Designing a minibinder against a STAS domain protein

The starting design is a helical minibinder of 84 residues that lies across a mostly helical face of its target, a putative NTP binding protein from Chromatiaceae containing a STAS domain.

Target: MAQLLELGDGRFRLEGELNLHTVANLARESRRLFPRRRDQATPEPALLELDLAGVTQARSAAVALMLDWLARANSRGSQLRIINWPESMVRIAKFSNLAELLEFPKSPGETGPAGA

Starting design: SDAFEEVVEAFEKYMDNPEFQEALKKVGSPEFLDDLSEERDDFTENPDGLEDFAEFVLEALKEYPNNLLVFAMLFKIFLAMAVD

Backbone model:
């Protein structure tokens, strides 16, 4: 079981196990992170935050979901900051040669990995 | 008719793309393959998960078709889980 919780002010939290089953369900909830612009009453926030402290198990499917959500944020001109990464996800990102995408929060004025 | 077959067809089309071929060379390592093997062993008791993951892959491919590094990772995960 996995849940995406809205904490307000562009902040979110994931809880539970992130596996092949639950990742698909969470992906269907992506509109809560990335609503259509015409459905928003206010301007889209430049920075979204996702807290992974509640994740109890995560493997490669979880890393793939995070990378997909990071790419979606970038395509919209937003930044998704992911915090409290489980060690298993950091390890998988390193072994897949995609770790720079996890250590690369985008902020105005930053020019690369030094800002991570 | 199911998501699995659609994913296979989509990846076959991506295999003709030289930029995707380059992405596949960048993604992975021997350690990553070991991690995928462990994940597959844990997964064998839940066969519906591959169909669910295939649905995720299809949605990712539809929404953001040019995210080739992510798709290369998805491809390697999908292959690892699909091969007996």
């Amino acid at each position: 079981m996995a849940q995406l919780l809205e904490l307000g002010d562009g902040r979110f939290r994931l809880e539970g196990e992130l596996n092949l089953h639950t990742v698909a369900n969470l992906a269907r909830e992506s509109r809560r992170l990335f609503p259509r612009r015409r459905d928003q009453a206010t301007p889209e926030p430049a920075l979204l935050e996702l807290d992974l402290a509640g994740v109890t198990q995560a493997r490669s499917a979880a890393v793939a979901l995070m990378l997909d959500w990071l790419a979606r944020a970038n395509s919209r001109g937003s930044q998704l900051r992911i915090i409290n990464w489980p060690e298993s996800m950091v390890r998988i990102a390193k072994f897949s040669n995609l770790a720079e995408l996890l250590e690369f929060p985008k902020s105005p004025g930053e020019t690369g990995p030094a800002g991570a | 008719s199911d998501a699995f077959e659609e994913v296979v067809e989509a990846f076959e089309k991506y295999m003709d793309n030289p930029e995707f071929q380059e992405a596949l060379k960048k993604v992975g390592s021997p350690e990553f393959l070991d991690d995928l093997s462990e994940e597959r062993d844990d997964f064998t008791e839940n066969p519906d998960g591959l169909e669910d993951f295939a649905e995720f892959v299809l949605e990712a491919l539809k929404e953001y078709p040019n995210n080739l590094l992510v798709f290369a990772m998805l491809f390697k995960i999908f292959l690892a889980m699909a091969v007996d």

At one end of the interface, the binder's loop at Gly28 and Ser29 hydrogen bonds to target Phe95, Ser96 and Asn97. Binder helix 3 sets Phe32 against target Ile92 and Phe95, and presents acidic side chains to target Arg91, Arg59 and Ser60. Helices 4 and 5 cover a largely nonpolar surface that includes target Leu20, Val23, Ala64, Leu67 and Leu98. All structures and binding outcomes here are computer predictions, not measurements. Each mutant is built on the current lead, the best design so far, and compared with it.

When F43D+D52I is modeled, the complex is strongly destabilized. In the starting design, binder Phe43 rests on target Leu20 and binder Asp52 hydrogen bonds to target His21. The mutant has no reliable pose to inspect, but putting a charge beside a leucine and removing a polar partner from a histidine could each be costly.

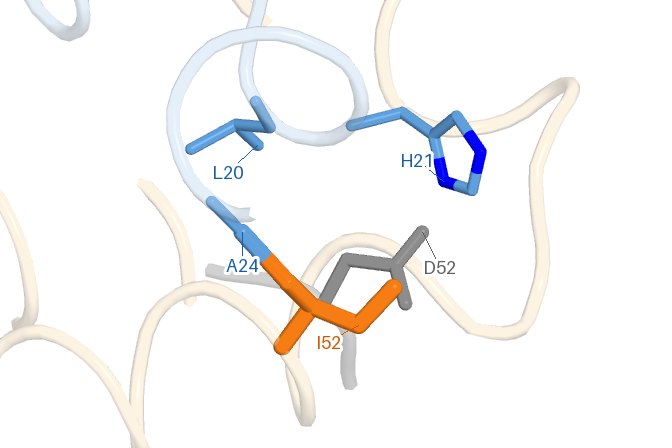
D52I near target Leu20, His21 and Ala24, with the old side chain in gray, the new one in orange and target residues in blue. Each close-up shows one of several predicted models, with close polar atoms joined by dashes; the text goes by what most predictions agree on, which may be fewer bonds.

When you put E39Q+E59Q into the binder, predicted affinity falls sharply. Binder Glu39 lies against target Arg59 and hydrogen bonds to Ser60, while binder Glu59 only grazes target Arg72. The mutant cannot be placed with confidence. Glutamine keeps the shape of glutamate but drops its charge, which plausibly matters more at the closely engaged position 39.

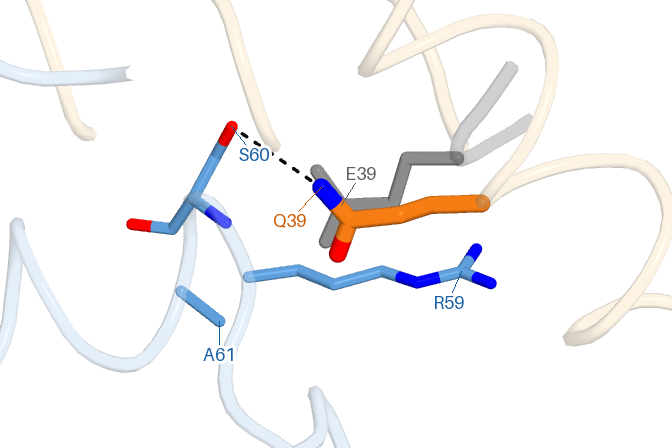
E39Q with target Arg59, Ser60 and Ala61.

Modeled engagement of the target by the G28L+D35E mutant wanes greatly. Binder Gly28 bonds through its backbone to target Ser96 and Asn97, whereas leucine holds no stable contact. At binder position 35, a salt bridge to target Arg91 gives way to packing on Ile92 and Phe95. Glycine permits backbone angles that other residues resist, so the loop may depend on it.

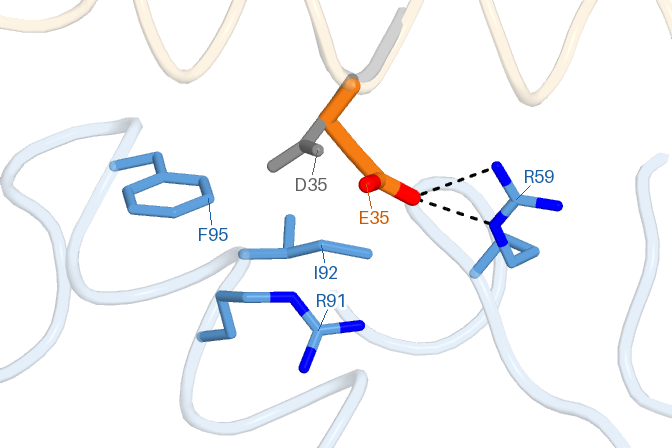
D35E with target Arg91, Ile92 and Phe95.

With K26N+E38Q in place, the target is predicted to be engaged far worse than by the current lead. Binder position 26 keeps its backbone hydrogen bond to target Asn97, and position 38 stays at the fringe of target Arg59. These contacts do not explain the drop.

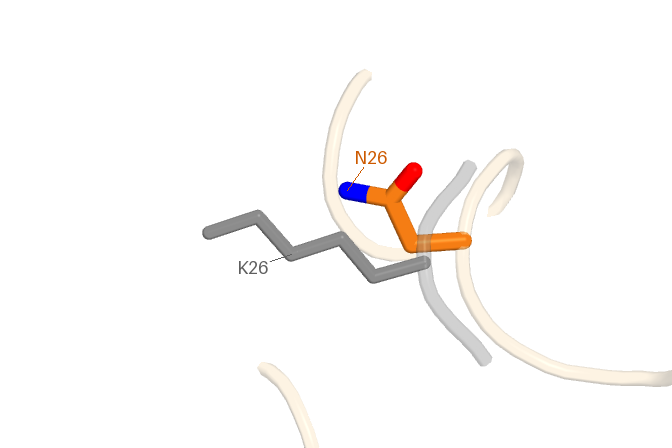
K26N, with no target residue close enough to draw.

Scoring N46D+D52E suggests much poorer binding. Binder Asn46 and Asp52 both hydrogen bond to target His21 in the lead, and the mutant has no dependable pose. Adding a charge and lengthening a side chain may disturb the fit around that histidine, though the two effects cannot be separated.

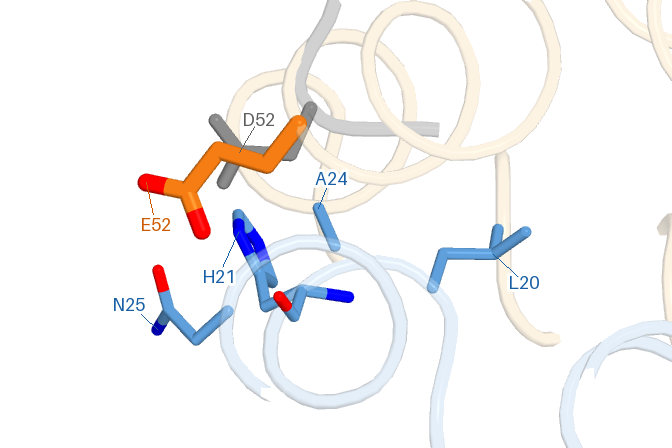
D52E laid onto the earlier design's pose, with target Leu20, His21, Ala24 and Asn25.

Modeling F32H+I77S gives a much less stable complex. Binder Phe32 sits on target Ile92, Phe95 and Ser96, and binder Ile77 on target Ser60. No convincing pose emerges once both are smaller and more polar, perhaps because these positions need to bury nonpolar surface.

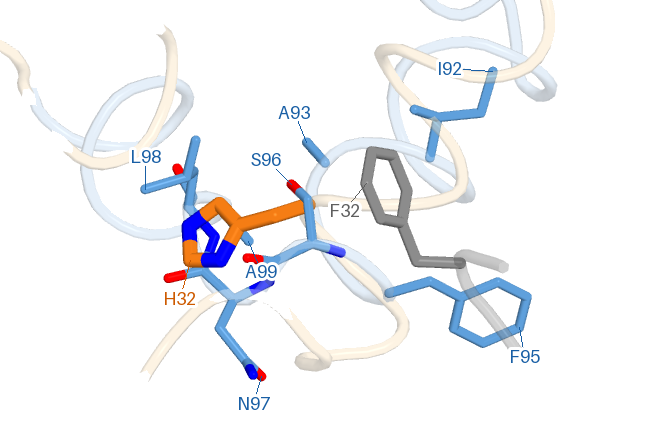
F32H laid onto the earlier design's pose, with target Ile92, Phe95, Ser96 and Leu98.

Put K26Q+L69K into the binder and predicted affinity rises. Binder Gln26 keeps the backbone bond to target Asn97. Binder Lys69 packs on target Leu98 as the leucine did, and adds a salt bridge to Glu100. Lysine's hydrocarbon stem and charged tip suit a greasy patch bordered by an acid, a likely but unproven source of the gain. Both edits are carried forward in the new lead.

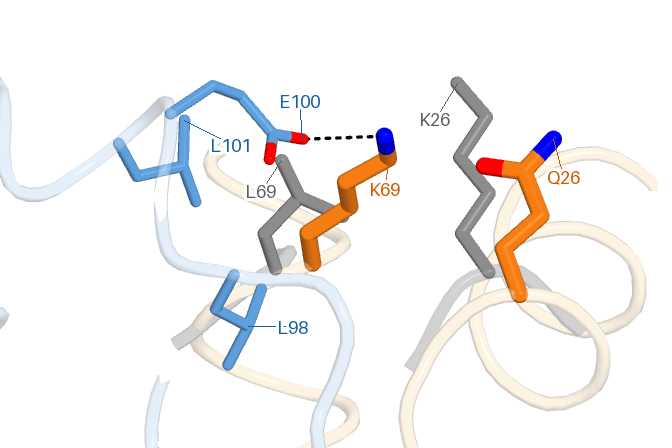
K26Q+L69K, with target Leu98, Glu100 and Leu101.

Predicted engagement by the F43L+M73I mutant weakens greatly. Binder Leu43 still touches target Leu20 and His21, but binder Ile73 keeps only Leu98 of methionine's partners, losing Val63. Helix 3 gains contacts with target Ser60 and Leu20, while binder Gly28 loses its bond to target Asn97, Ser29 its backbone pairing with Phe95, and Phe32 its packing on Phe95. The shorter side chains seem to seat the binder differently.

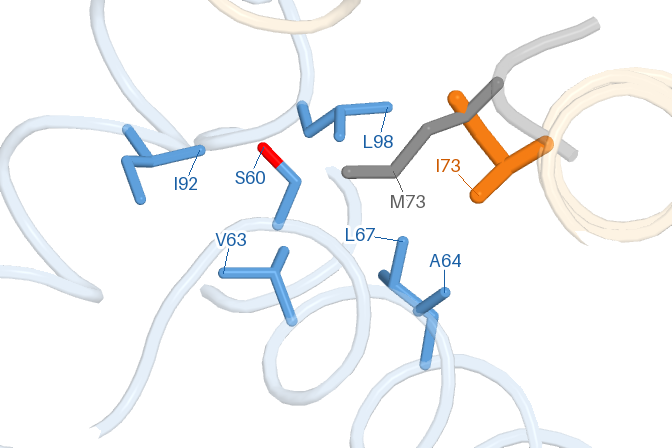
M73I with target Val63, Ala64, Leu67 and Leu98.

With E31H+Y64G in place, modeled binding is far weaker than the current lead's. Binder His31 lies on target Phe95 as the glutamate did. Binder Tyr64, which in the lead hydrogen bonds to target Asp68 and covers Ala71 and Arg72, becomes a glycine with no lasting contact. The missing ring and hydroxyl are the more visible explanation.

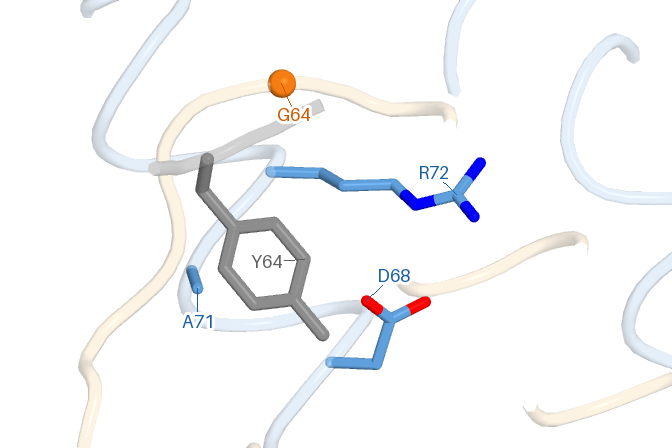
Y64G with target Asp68, Ala71 and Arg72.

Evaluating F32H+E39Q suggests much poorer binding, and the mutant has no trustworthy pose. In the lead, binder Phe32 covers target Ile92 and Phe95, and binder Glu39 hydrogen bonds to the backbone of target Ser60 and Ala61. A carboxylate accepts such bonds better than an amide. Each edit has now appeared in two poor mutants, though never alone.

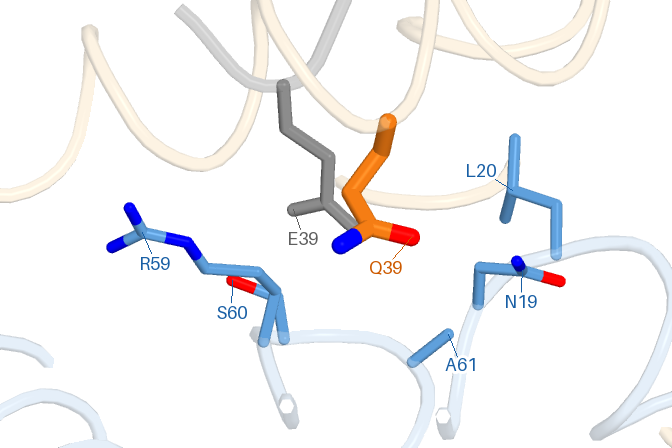
E39Q with target Leu20, Arg59, Ser60 and Ala61.

When F32Y+N46L is modeled, the complex is greatly destabilized and its pose is uncertain. Binder Leu46 cannot make asparagine's hydrogen bond to target His21, and binder Tyr32 brings a hydroxyl to the site by target Ile92 and Phe95. As with histidine, a more polar ring may fit poorly there.

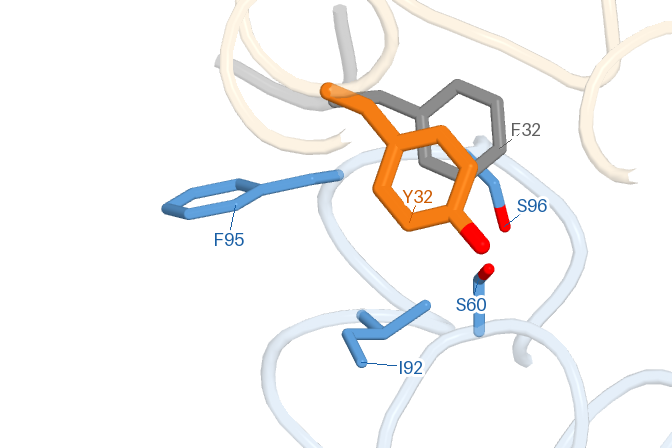
F32Y laid onto the earlier design's pose, with target Ser60, Ile92, Phe95 and Ser96.

When you put L36H+K69E into the binder, expected affinity drops steeply. Binder Leu36 only brushes target Ser60, while binder Lys69 pairs with target Glu100. The mutant finds no firm pose. Reversing the charge would set one acid against another, consistent with the earlier gain with lysine, but His36 may share the blame.

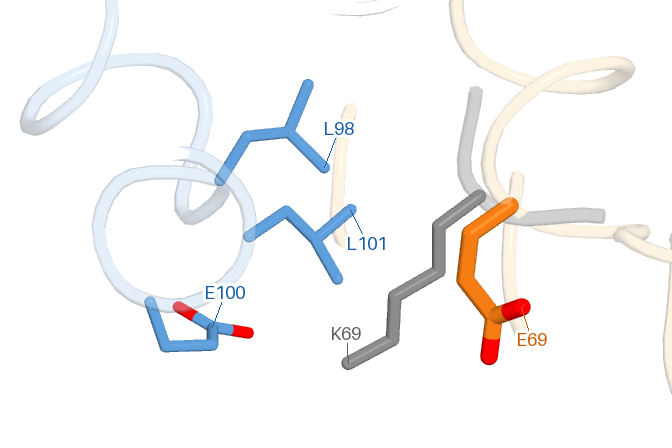
K69E laid onto the earlier design's pose, with target Leu98, Glu100 and Leu101.

Computed engagement by the L36Q+F56W mutant fades markedly. Binder Gln36 gains a hydrogen bond to target Ser60. Binder Trp56 keeps phenylalanine's packing, including target Val23, Ala27 and Leu65, and adds a hydrogen bond to Asp68. Yet binder Gly28 and Ser29 lose their backbone bonds to target Phe95, Ser96 and Asn97. The local gains apparently cannot pay for loosening that loop.

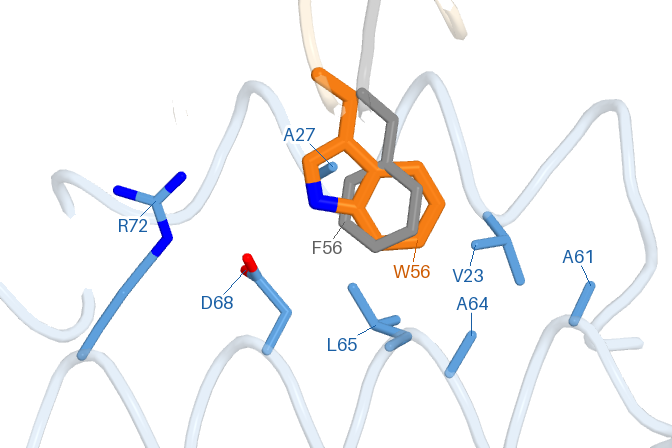
F56W with target Val23, Ala27, Ala64, Leu65 and Asp68.

With L36N+A60R in place, the target is predicted to be held far less well than by the current lead. Binder Leu36 skims target Ser60, and binder Ala60 skims target Asp68 and Arg72. The mutant's placement is unresolved. Arginine may be too bulky here, or leucine may support the binder's own fold.

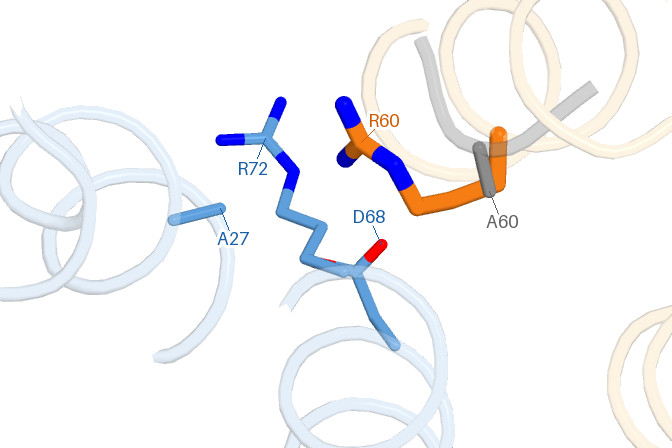
Binder edit A60R with target Ala27, Asp68 and Arg72.

Scoring D35E+E59R suggests better binding. Binder Glu35 keeps the salt bridge to target Arg91, and its extra length adds packing on Ile92 and Phe95. Binder Arg59 comes close to target Arg72, a like-charge pairing that does not explain a gain. Both edits enter the new lead. Since D35E also appeared in the poor G28L mutant, suspicion there now falls mainly on the leucine.

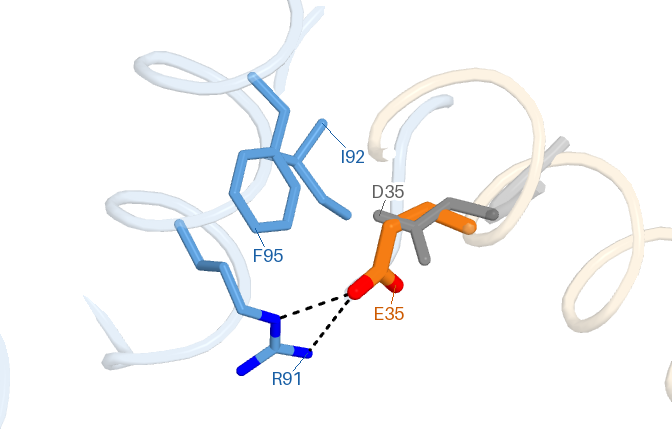
D35E with target Arg91, Ile92 and Phe95.

When Q26R+E55Q is modeled, the stability of the complex is essentially unaffected. Binder Arg26 retains the backbone bond to target Asn97. Binder Gln55 gives up glutamate's salt bridge to target Arg28, while binder Tyr64 picks up contact with target Asp68. That bridge appears dispensable, or its loss is offset. The current lead stays.

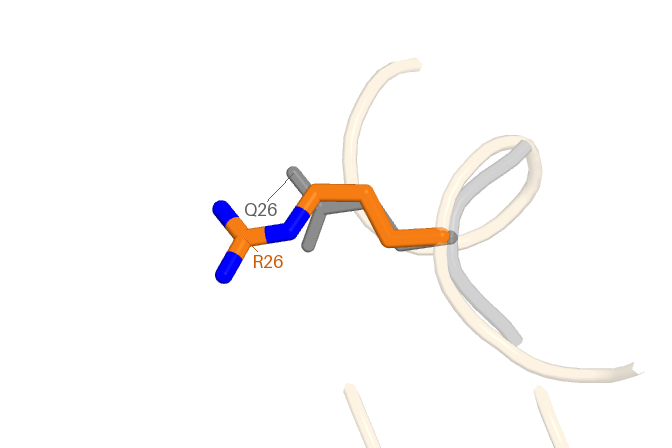
Q26R, with no target residue close enough to draw.

Put G49A+I77V into the binder and predicted affinity climbs. Binder Ala49 packs on target His21, which glycine hardly reached, and binder Val77 contacts target Ala61 as well as Ser60. Nearby, binder Asp52 trades its bond to target His21 for contact with Arg28, and binder Glu55 loses its bridge to that arginine. Alanine favors helices and valine trims bulk while staying nonpolar, so either could improve the fit. Both are carried forward.

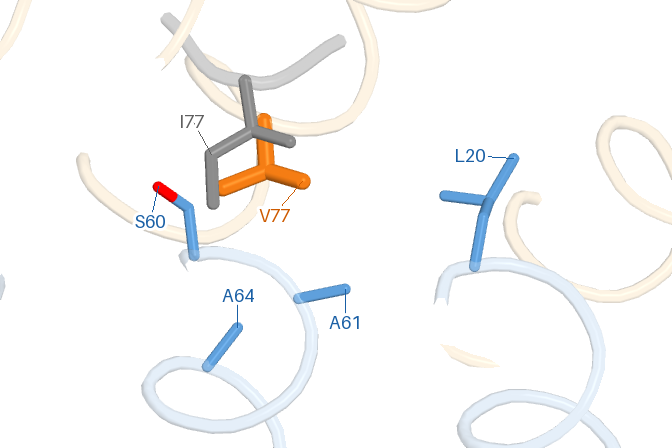
I77V with target Leu20, Ser60, Ala61 and Ala64.

Modeled engagement by the L36A+D42E mutant declines sharply. Binder Glu42 preserves the salt bridge to target Arg59, and binder Ala36 remains marginal to target Ser60. Despite new packing elsewhere, binder Gly28, Ser29 and Phe32 again lose contacts with target Asn97 and Phe95. Every replacement of Leu36 has come in a poor mutant, hinting at a structural role.

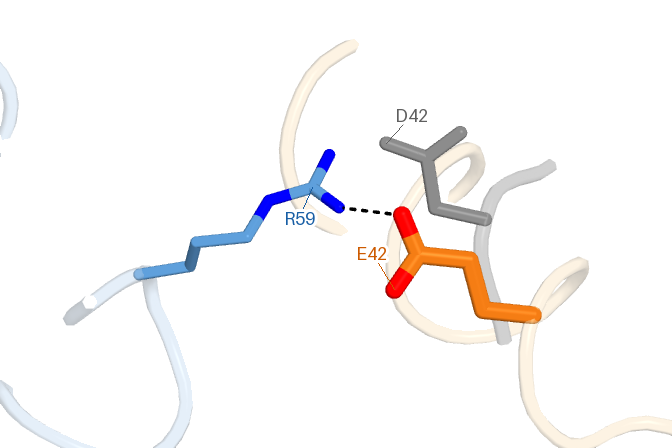
D42E with target Arg59.

With G28V+S29Y in place, predicted binding is far worse than the current lead's. Binder Gly28 and Ser29 hydrogen bond to target Phe95, Ser96 and Asn97, and the mutant has no credible pose. As with Leu28, added bulk probably keeps the loop from lying close to the target.

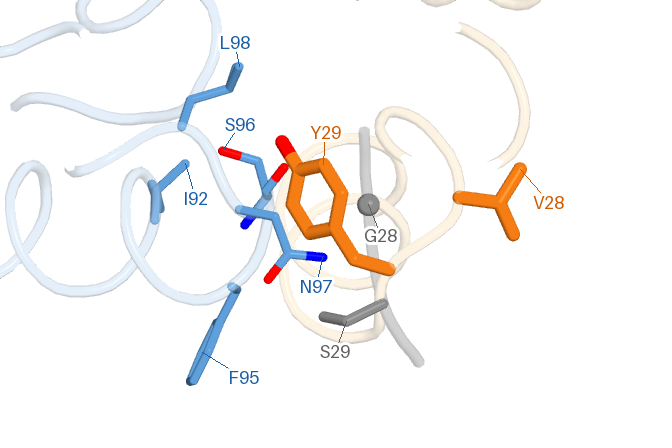
G28V+S29Y laid onto the earlier design's pose, with target Phe95, Ser96 and Asn97.

The best design overall carries K26Q+D35E+G49A+E59R+L69K+I77V. It is predicted to bind far better than the starting design, with a confidently modeled interface.

Final design: SDAFEEVVEAFEKYMDNPEFQEALKQVGSPEFLDELSEERDDFTENPDALEDFAEFVLRALKEYPNNLKVFAMLFKVFLAMAVD

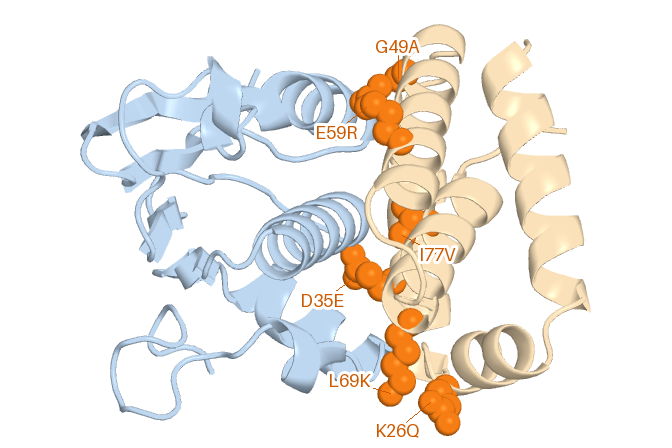
The final complex, with the target in pale blue, the binder in pale orange and side chains that differ from the start as orange spheres.

The predictions favor a binder that keeps its Gly28 and Ser29 loop against target Phe95 to Asn97, with Phe32 alongside on target Ile92 and Phe95. They favor a nonpolar center, with binder Phe43 and Phe53 on target Leu20, Phe56 on Val23 and Leu65, and flexible Met73 reaching Val63 and Leu98. Small nonpolar side chains suit binder position 49, by target His21, and position 77, by target Ser60 and Ala61.

Around that center, the models prefer acids at binder positions 39 and 42, facing target Ser60 and Arg59, a glutamate at 35 that reaches target Ile92, a tyrosine at 64 for target Asp68, and a lysine at 69 for target Glu100. Because edits came in pairs, these individual preferences are inferences. The predictions argue against bulk in the glycine loop, polar rings at binder position 32, an acid at 69, replacing Leu36, and any new contact that comes at the cost of the loop's backbone hydrogen bonds.